Biochemist: The target is a nuclear transport factor 2 family protein from Alphaproteobacteria.

Target sequence: MNLHDLDDVIAAFYASISGTAGGQDWETSKLLLHPDARMVRTRLDEDGKPIAWSFSVDSYRENTAPLLAGMDFYEVEIARRTVRFGNVAQAFSAYEAYDAPERGKLLKRGMNMIHLYDDGTRWWIMHVIWDDEREGLRIPDRAWFDRD

Starting minibinder sequence: NNGLTPKEQKDALNEGFKKLMAYKEDLLAKGIITFSDEDKETADFLKSEFNEALSAASKLPDEDIDESDIKEIAEGANAQKVFLDEMIAKAEAQ

The predicted pose of the binder on its target:
Amino acid sequence: MNLHDLDDVIAAFYASISGTAGGQDWETSKLLLHPDARMVRTRLDEDGKPIAWSFSVDSYRENTAPLLAGMDFYEVEIARRTVRFGNVAQAFSAYEAYDAPERGKLLKRGMNMIHLYDDGTRWWIMHVIWDDEREGLRIPDRAWFDRD
Amino acid sequence: NNGLTPKEQKDALNEGFKKLMAYKEDLLAKGIITFSDEDKETADFLKSEFNEALSAASKLPDEDIDESDIKEIAEGANAQKVFLDEMIAKAEAQ
């Protein structure tokens, strides 16, 4: 894993939250996240109203690890559009999650909107906010991701 | 037993979750476990995730509820149980 390579940082993050039940590499995900990073899960509640849960680096692990303790979970990036300006970048990273690394059952699809910062020594993940696909909300076509 | 329809399995999981929440409240009321503010947030988040899985399945016609829907509900309940078991273990270590 090359921390100077933005692509490697994002790929390592997805790999770190993937695995057999309870087999996630939380030390690697913590290494990739800036100490002040926020992880924000969004969805609609049962009444169709938007809700969000904002986590610190440590609380992200504490809230996610129980959810993955009983399930095989493999999240992969399926498309990405990255915009860079100097030492900052924003990545629109579309994902799919499966219950096996190959030929698994599709569990969910969605978009991670990722902010990254290069401090001169390495890239840091500064913020991730995401929403899952649902009725009326789809990941854009691949052509959208292929834009400069 | 394997005679339950997916809808019956969903209802059984909801009933089991209600019992788990009542058990948690009893342990808290008796002072057997305690929750920090952070523990309360985690408990609330995990309950929210269970309620979402239950709600998503409950919006389907009964014949459309399948095994993957049941898995999602069961995993949400298991997450809360794992968390509660950790709180009990912490209390016993004190």
């Amino acid at each position: 894993m090359n921390l100077h390579d933005l692509d490697d940082v994002i790929a390592a993050f997805y790999a770190s939250i993937s695995g057999t039940a309870g087999g996630q590499d939380w030390e690697t995900s913590k290494l990739l996240l800036h100490p002040d990073a926020r992880m924000v899960r969004t969805r609609l509640d049962e009444d169709g109203k938007p809700i969000a849960w904002s986590f610190s680096v440590d609380s992200y692990r504490e809230n996610t690890a129980p959810l993955l303790a009983g399930m095989d979970f493999y999240e992969v990036e399926i498309a990405r559009r990255t915009v860079r300006f100097g030492n900052v970048a924003q990545a629109f990273s579309a994902y799919e999650a499966y219950d096996a690394p190959e030929r698994g059952k599709l569990l969910k699809r969605g978009m991670n909107m990722i902010h990254l910062y290069d401090d001169g020594t390495r890239w840091w993940i500064m913020h991730v906010i995401w929403d899952d696909e649902r009725e009326g909300l789809r990941i854009p076509d691949r052509a959208w991701f292929d834009r400069d | 037993n394997n005679g339950l329809t997916p809808k019956e399995q969903k209802d059984a999981l909801n009933e089991g979750f209600k019992k788990l929440m009542a058990y948690k409240e009893d342990l808290l009321a008796k002072g057997i476990i305690t929750f920090s503010d952070e523990d309360k947030e985690t408990a609330d988040f995990l309950k929210s995730e269970f309620n979402e899985a239950l709600s998503a399945a409950s919006k389907l016609p009964d014949e459309d509820i399948d095994e993957s829907d049941i898995k999602e509900i069961a995993e949400g309940a298991n997450a809360q149980k794992v968390f509660l078991d950790e709180m009990i273990a912490k209390a016993e270590a004190q």

Structural biologist: All the structures and outcomes here are computed rather than measured, so real binding may differ.

Biochemist: The first mutant is Leu46→Lys + Glu49→Gly + Glu75→Asp. In the binder's second helix, Leu46 and Glu49 touch target Leu67, and Glu49 forms salt bridges with target Arg41 and Arg43. In its third helix, Glu75 rests against target Gly70 and Met71. Which way does affinity move?

Structural biologist: Downward; predicted affinity drops, and no reliable bound arrangement emerges. Losing the salt bridges may matter, but the replacements' effects cannot be separated.

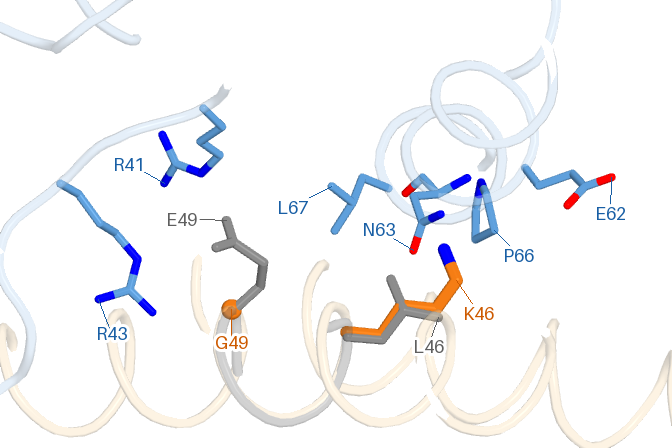
Glu49→Gly and Leu46→Lys are overlaid on the earlier pose, with old side chains gray, new ones orange, and target residues, including Arg41, Arg43 and Leu67, blue. Each close-up shows one of several predicted models, with close polar atoms joined by dashes; the text follows the consensus of the predictions, so the two can differ.

Biochemist: Binder Ser48, in the second helix, hydrogen-bonds to target Arg43 and touches Trp53. How does Ser48→Glu affect the bound state?

Structural biologist: It is predicted to be destabilised, leaving the binder's placement uncertain. Glutamate could attract arginine, but may be too long for this spot.

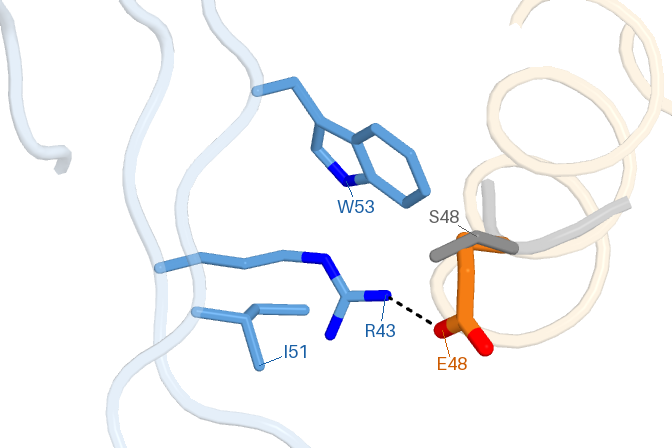
Ser48→Glu is shown with target Arg43, Ile51 and Trp53.

Biochemist: Further along that helix, Lys59 has no consistent target contact. Does Lys59→Leu gain or lose affinity?

Structural biologist: Neither; predicted affinity is about the same. Leucine finds no regular partner either, so we keep the starting design.

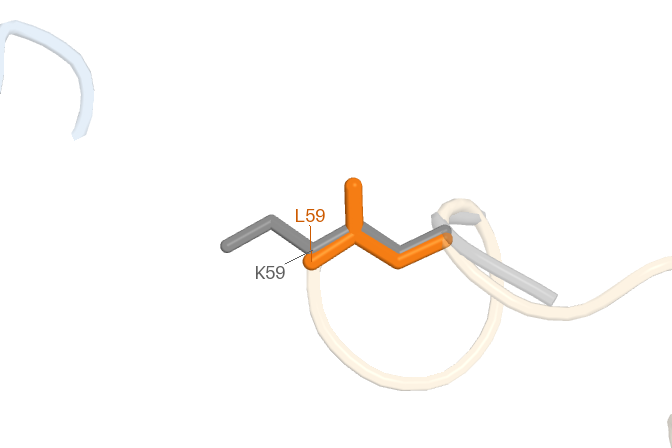
Lys59→Leu is shown with the old binder overlaid on the new pose and no target residue nearby.

Biochemist: Glu86, in the binder's third helix, also lacks a steady partner. How would binding shift with Glu86→Arg?

Structural biologist: It is predicted to strengthen greatly. Arg86 lies against target Glu62 in a salt bridge, so the charge reversal probably turns repulsion into attraction. Elsewhere, binder Asp44 and Ser68 gain hydrogen bonds to target Trp53 and Asp99 respectively, binder Asp66 meets target Lys105, and binder Glu38 no longer sits close to target Glu62. This becomes the best design so far, and Arg86 carries forward.

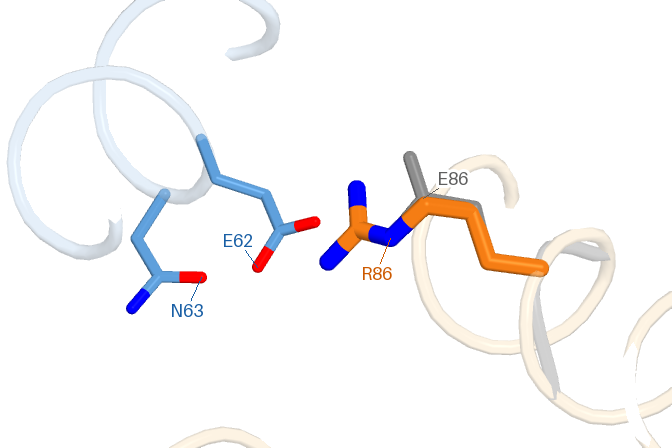
Glu86→Arg is shown near target Glu62 and Asn63, with the old binder overlaid on the new pose.

Biochemist: Glu41, in the binder's second helix, leans on target Trp53. True or false: Glu41→Gln would cost some binding.

Structural biologist: False; predicted binding stays about level. Gln41 keeps that contact and hydrogen-bonds to the backbone of target Ser54, suggesting that the charge matters little here. Glu41 stays.

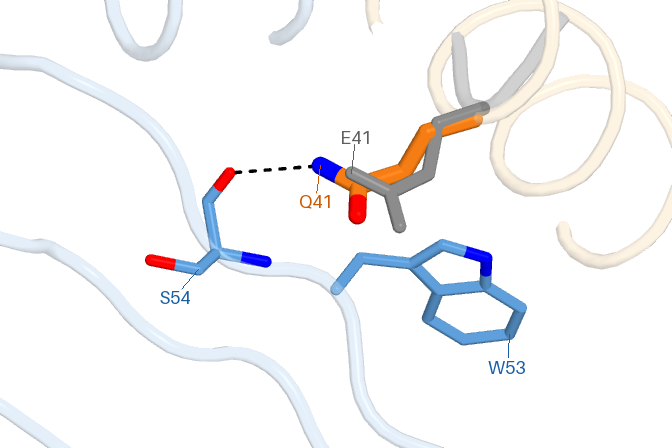
Glu41→Gln is shown with target Trp53 and Ser54.

Biochemist: Binder Phe45, in the second helix, nestles among target Arg41, Trp53, Phe55, Asn63 and Leu67. Binder Ser48 engages target Arg43 and Trp53, while Lys71, in the third helix, grazes target Gly70. Which way does Phe45→Arg + Ser48→Gln + Lys71→Leu move affinity?

Structural biologist: Steeply downward in the prediction, with no dependable pose. Putting a charge into a largely hydrophobic site is a plausible cause, though the other replacements may contribute.

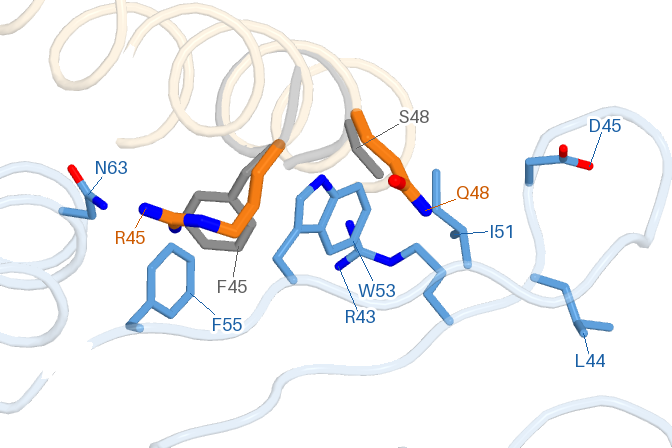
Phe45→Arg and Ser48→Gln are overlaid on the earlier pose near target Arg43, Trp53 and Phe55.

Biochemist: Glu38, in the binder's second helix, only brushes target Ser59. What does Glu38→His do to the bound state?

Structural biologist: The modelled complex is greatly destabilised. His38 makes only glancing contact with target Ser59 and Glu62, which does not explain so large an effect. Further away, binder Asp44 and Ser68 lose their hydrogen bonds to target Trp53 and Asp99, although other contacts form.

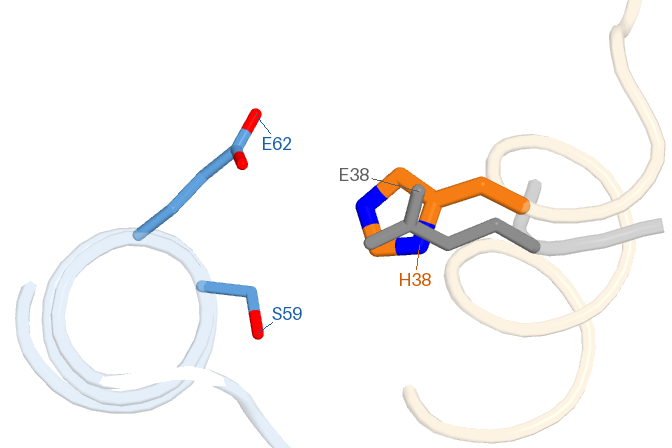
Glu38→His is shown with target Ser59 and Glu62.

Biochemist: Binder Glu49 pairs with target Arg41 and Arg43 and touches Leu67. Does Glu49→Ile gain or lose affinity?

Structural biologist: It is predicted to lose a great deal. Ile49 still touches target Leu67, but the salt bridges vanish and the binder shifts. Hydrophobic contact apparently cannot substitute for a negative charge beside those arginines.

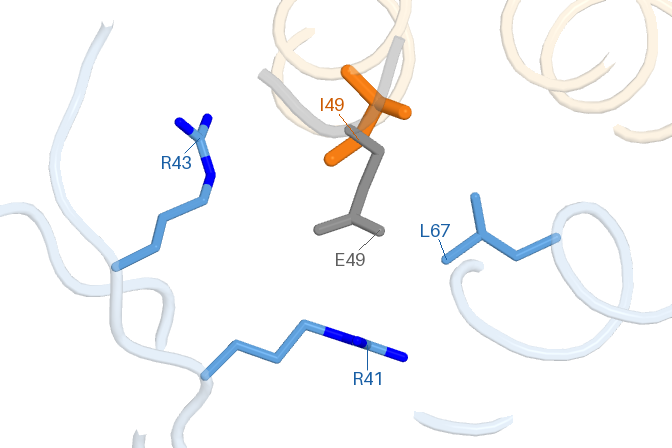
Glu49→Ile is shown with target Arg41, Arg43 and Leu67.

Biochemist: How would binding shift with Phe45→Ile, replacing the binder's ring beside target Trp53, Phe55 and Leu67?

Structural biologist: It is expected to weaken sharply, and no convincing complex forms. Isoleucine is hydrophobic too, but its shorter, branched shape probably cannot fill the space a flat ring does.

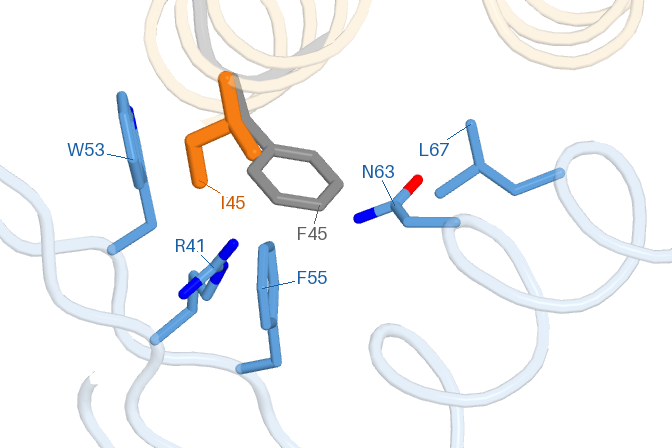
Phe45→Ile is overlaid on the earlier pose among target Arg41, Trp53, Phe55, Asn63 and Leu67.

Biochemist: In the binder's third helix, Ser68 hydrogen-bonds to target Asp99, Asp69 forms a salt bridge with target Lys105, and Glu72 touches target Met71. True or false: Ser68→Ala + Asp69→Glu + Glu72→Phe would cost some binding.

Structural biologist: True; predicted binding falls. Ala68 touches target Lys105, Glu69 preserves the salt bridge, and Phe72 reaches target Met71 and Leu107. Losing the hydroxyl's bond to target Asp99 may outweigh the extra packing, but this mutant does not isolate that effect.

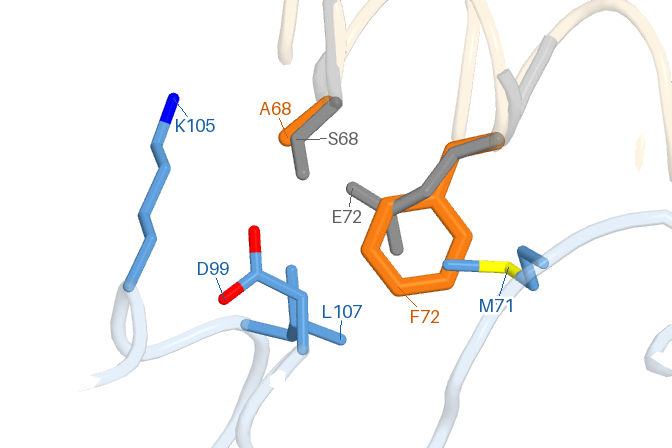
Ser68→Ala and Glu72→Phe are shown with target Met71, Asp99, Lys105 and Leu107.

Biochemist: Binder Arg86 pairs with target Glu62. In which direction does Arg86→Asn shift affinity?

Structural biologist: Downward; predicted affinity drops heavily. Asn86 makes no lasting target contact, presumably lacking both the reach and the charge, and binder Asp44 and Ser68 again lose their bonds to target Trp53 and Asp99.

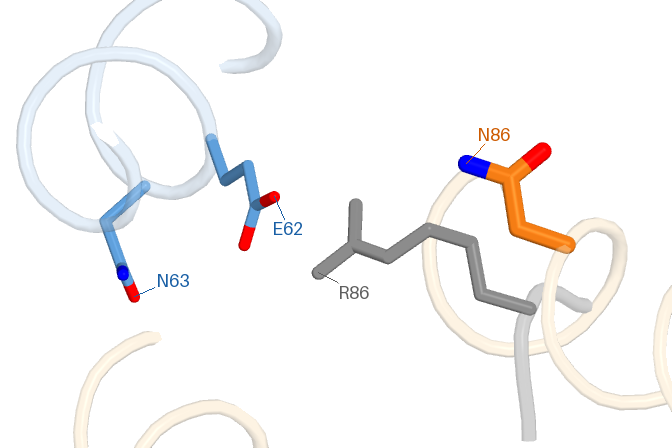
Arg86→Asn is shown with target Glu62 and Asn63.

Biochemist: Binder Ser68 hydrogen-bonds to target Asp99. How would you characterise the impact of Ser68→Glu?

Structural biologist: The bound state is predicted to be strongly destabilised, with no trustworthy pose to inspect. A longer, negative side chain would probably repel that aspartate.

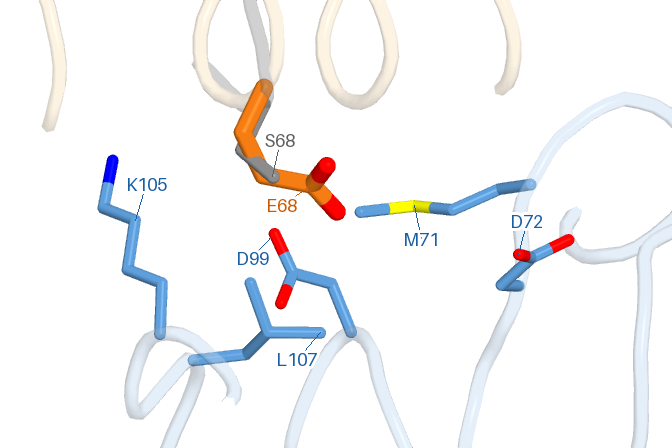
Ser68→Glu is overlaid on the earlier pose near target Asp72, Asp99 and Lys105.

Biochemist: Binder Ser48 contacts target Arg43 and Trp53. In the third helix, Asn78 hydrogen-bonds to the backbone of target Pro66, and Arg86 pairs with target Glu62. Does Ser48→His + Asn78→Glu + Arg86→Asn gain or lose affinity?

Structural biologist: It loses heavily in the prediction, and the binder's position is unresolved. Arg86→Asn is very costly alone, so the other replacements' share is unclear.

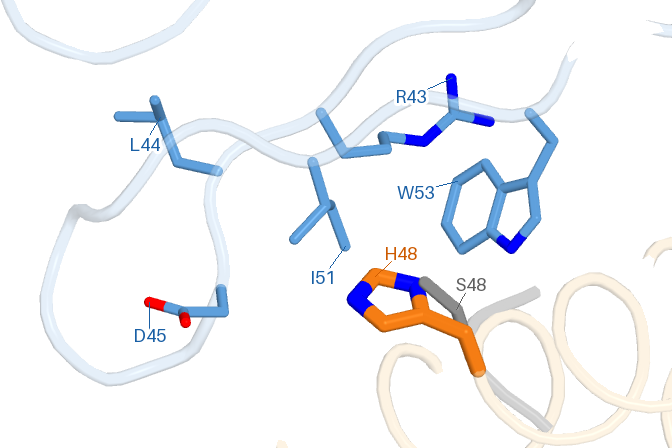
Ser48→His is shown with target Arg43, Ile51 and Trp53.

Biochemist: Returning to the binder's ring beside target Trp53, Phe55 and Leu67, how would binding shift with Phe45→Met?

Structural biologist: It is predicted to weaken greatly. Met45 still meets target Arg41, Trp53, Phe55 and Asn63, but misses Leu67. A flexible chain seems a poor substitute for a broad aromatic face.

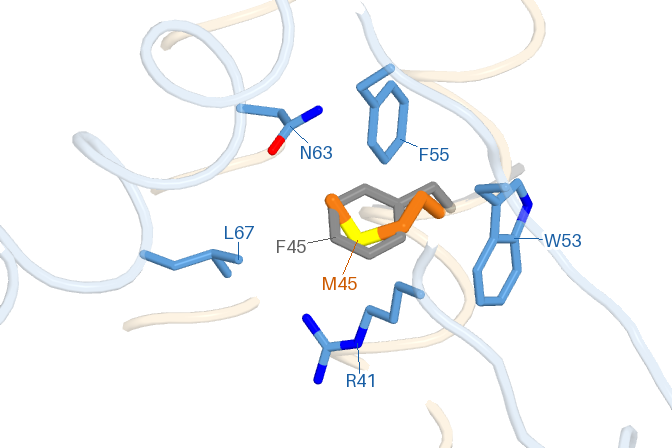
Phe45→Met is shown among target Arg41, Trp53, Phe55, Asn63 and Leu67.

Biochemist: True or false: Ser68→Thr, replacing the binder serine that bonds to target Asp99, would cost some binding.

Structural biologist: False; it is predicted to gain binding. Thr68 keeps the hydrogen bond and also fits against target Asp99 and Lys105, probably thanks to its extra methyl group. Thr68 joins Arg86 in the best design so far.

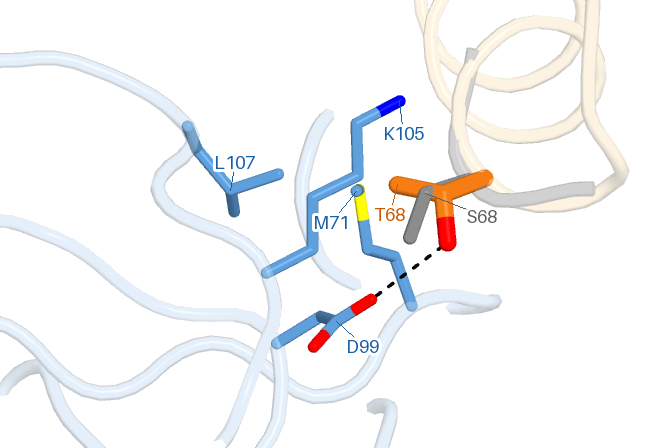
Ser68→Thr is shown with target Met71, Asp99, Lys105 and Leu107.

Biochemist: In that design, binder Glu41 touches target Trp53 and hydrogen-bonds to the backbone of target Ser54. Which way does Glu41→Phe move affinity?

Structural biologist: Downward; computed affinity drops. Phe41 lies against target Trp53 and Phe55, but the backbone bond disappears, as does binder Asp44's bond to target Trp53. Since glutamine is tolerated, this position seems to prefer a flexible polar side chain.

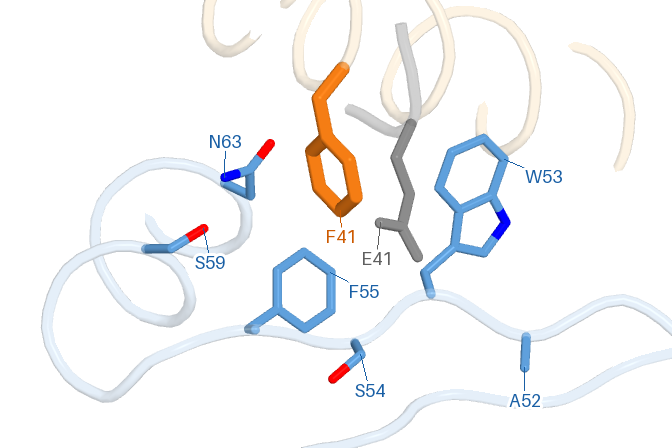
Glu41→Phe is shown with target Trp53, Ser54 and Phe55.

Biochemist: With Thr68 present, binder Phe45 still sits against target Trp53, Phe55 and their neighbours. What does Phe45→Ile do to this bound state?

Structural biologist: It is again predicted to be severely destabilised, without a credible pose. The added packing at binder position 68 apparently cannot compensate for the missing ring.

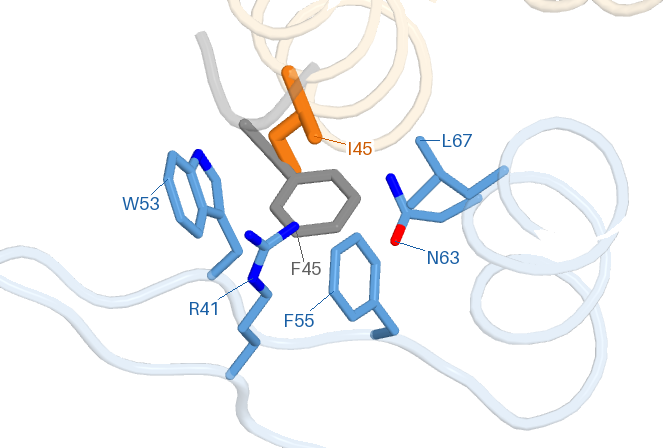
Phe45→Ile is shown with target Arg41, Trp53, Phe55, Asn63 and Leu67.

Biochemist: Thr42, in the binder's second helix, grazes target Asn63. Binder Glu72 touches target Met71, while binder Glu75 touches target Leu67 and Gly70 and hydrogen-bonds to the target backbone at Ala69 and Gly70. How would binding shift with Thr42→Ser + Glu72→Met + Glu75→Gly?

Structural biologist: It is predicted to strengthen. Ser42 hydrogen-bonds to target Ser59 and Asn63, Met72 rests on target Met71, and Gly75 only skims target Pro66 and Leu67. Binder Glu38 also gains a hydrogen bond to target Ser56, and binder Leu46 settles against target Asn63 and Leu67. The smaller side chains may let the helices seat better, but no single replacement can take the credit. All three are kept.

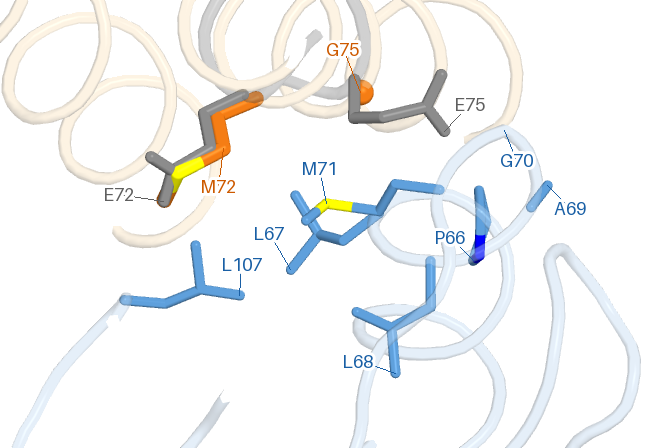
Glu75→Gly and Glu72→Met are shown with target Pro66, Leu67, Gly70 and Met71.

Biochemist: Which design is best overall?

Structural biologist: The one carrying Thr42→Ser + Ser68→Thr + Glu72→Met + Glu75→Gly + Glu86→Arg. It is predicted to bind far better than the starting design, with a confidently modelled interface.

Final sequence: NNGLTPKEQKDALNEGFKKLMAYKEDLLAKGIITFSDEDKESADFLKSEFNEALSAASKLPDEDIDETDIKMIAGGANAQKVFLDRMIAKAEAQ

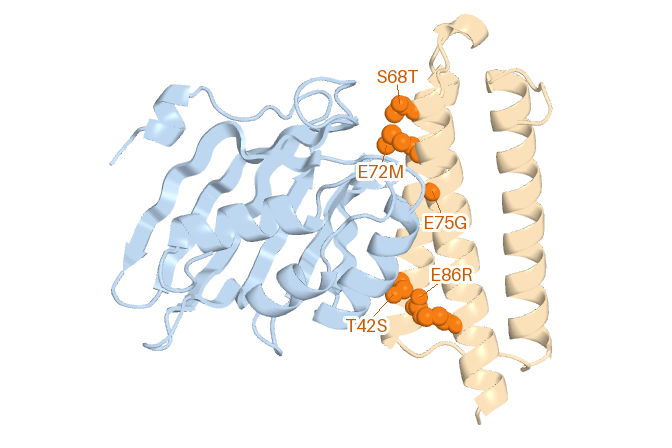
The whole final complex is shown with the target pale blue, the binder pale orange, and side chains that differ from the start as orange spheres.

Biochemist: So what does this target want from a binder?

Structural biologist: On the binder's second helix, the predictions favor phenylalanine at 45 against target Trp53, Phe55 and Leu67, and a negative charge at 49 facing target Arg41 and Arg43. Around these, they favor a small polar serine at 48 and a flexible polar residue at 41.

On the third helix, they favor a long, positive side chain at 86 for target Glu62, and a small hydroxyl-bearing one at 68, preferably threonine, for target Asp99. Binder Ser42, Met72 and Gly75 are supported only as a set.

They disfavor trading the ring at 45 for isoleucine or methionine, removing the salt bridges at 49 or 86, putting glutamate at 48 or 68, and placing phenylalanine at 41 or histidine at 38.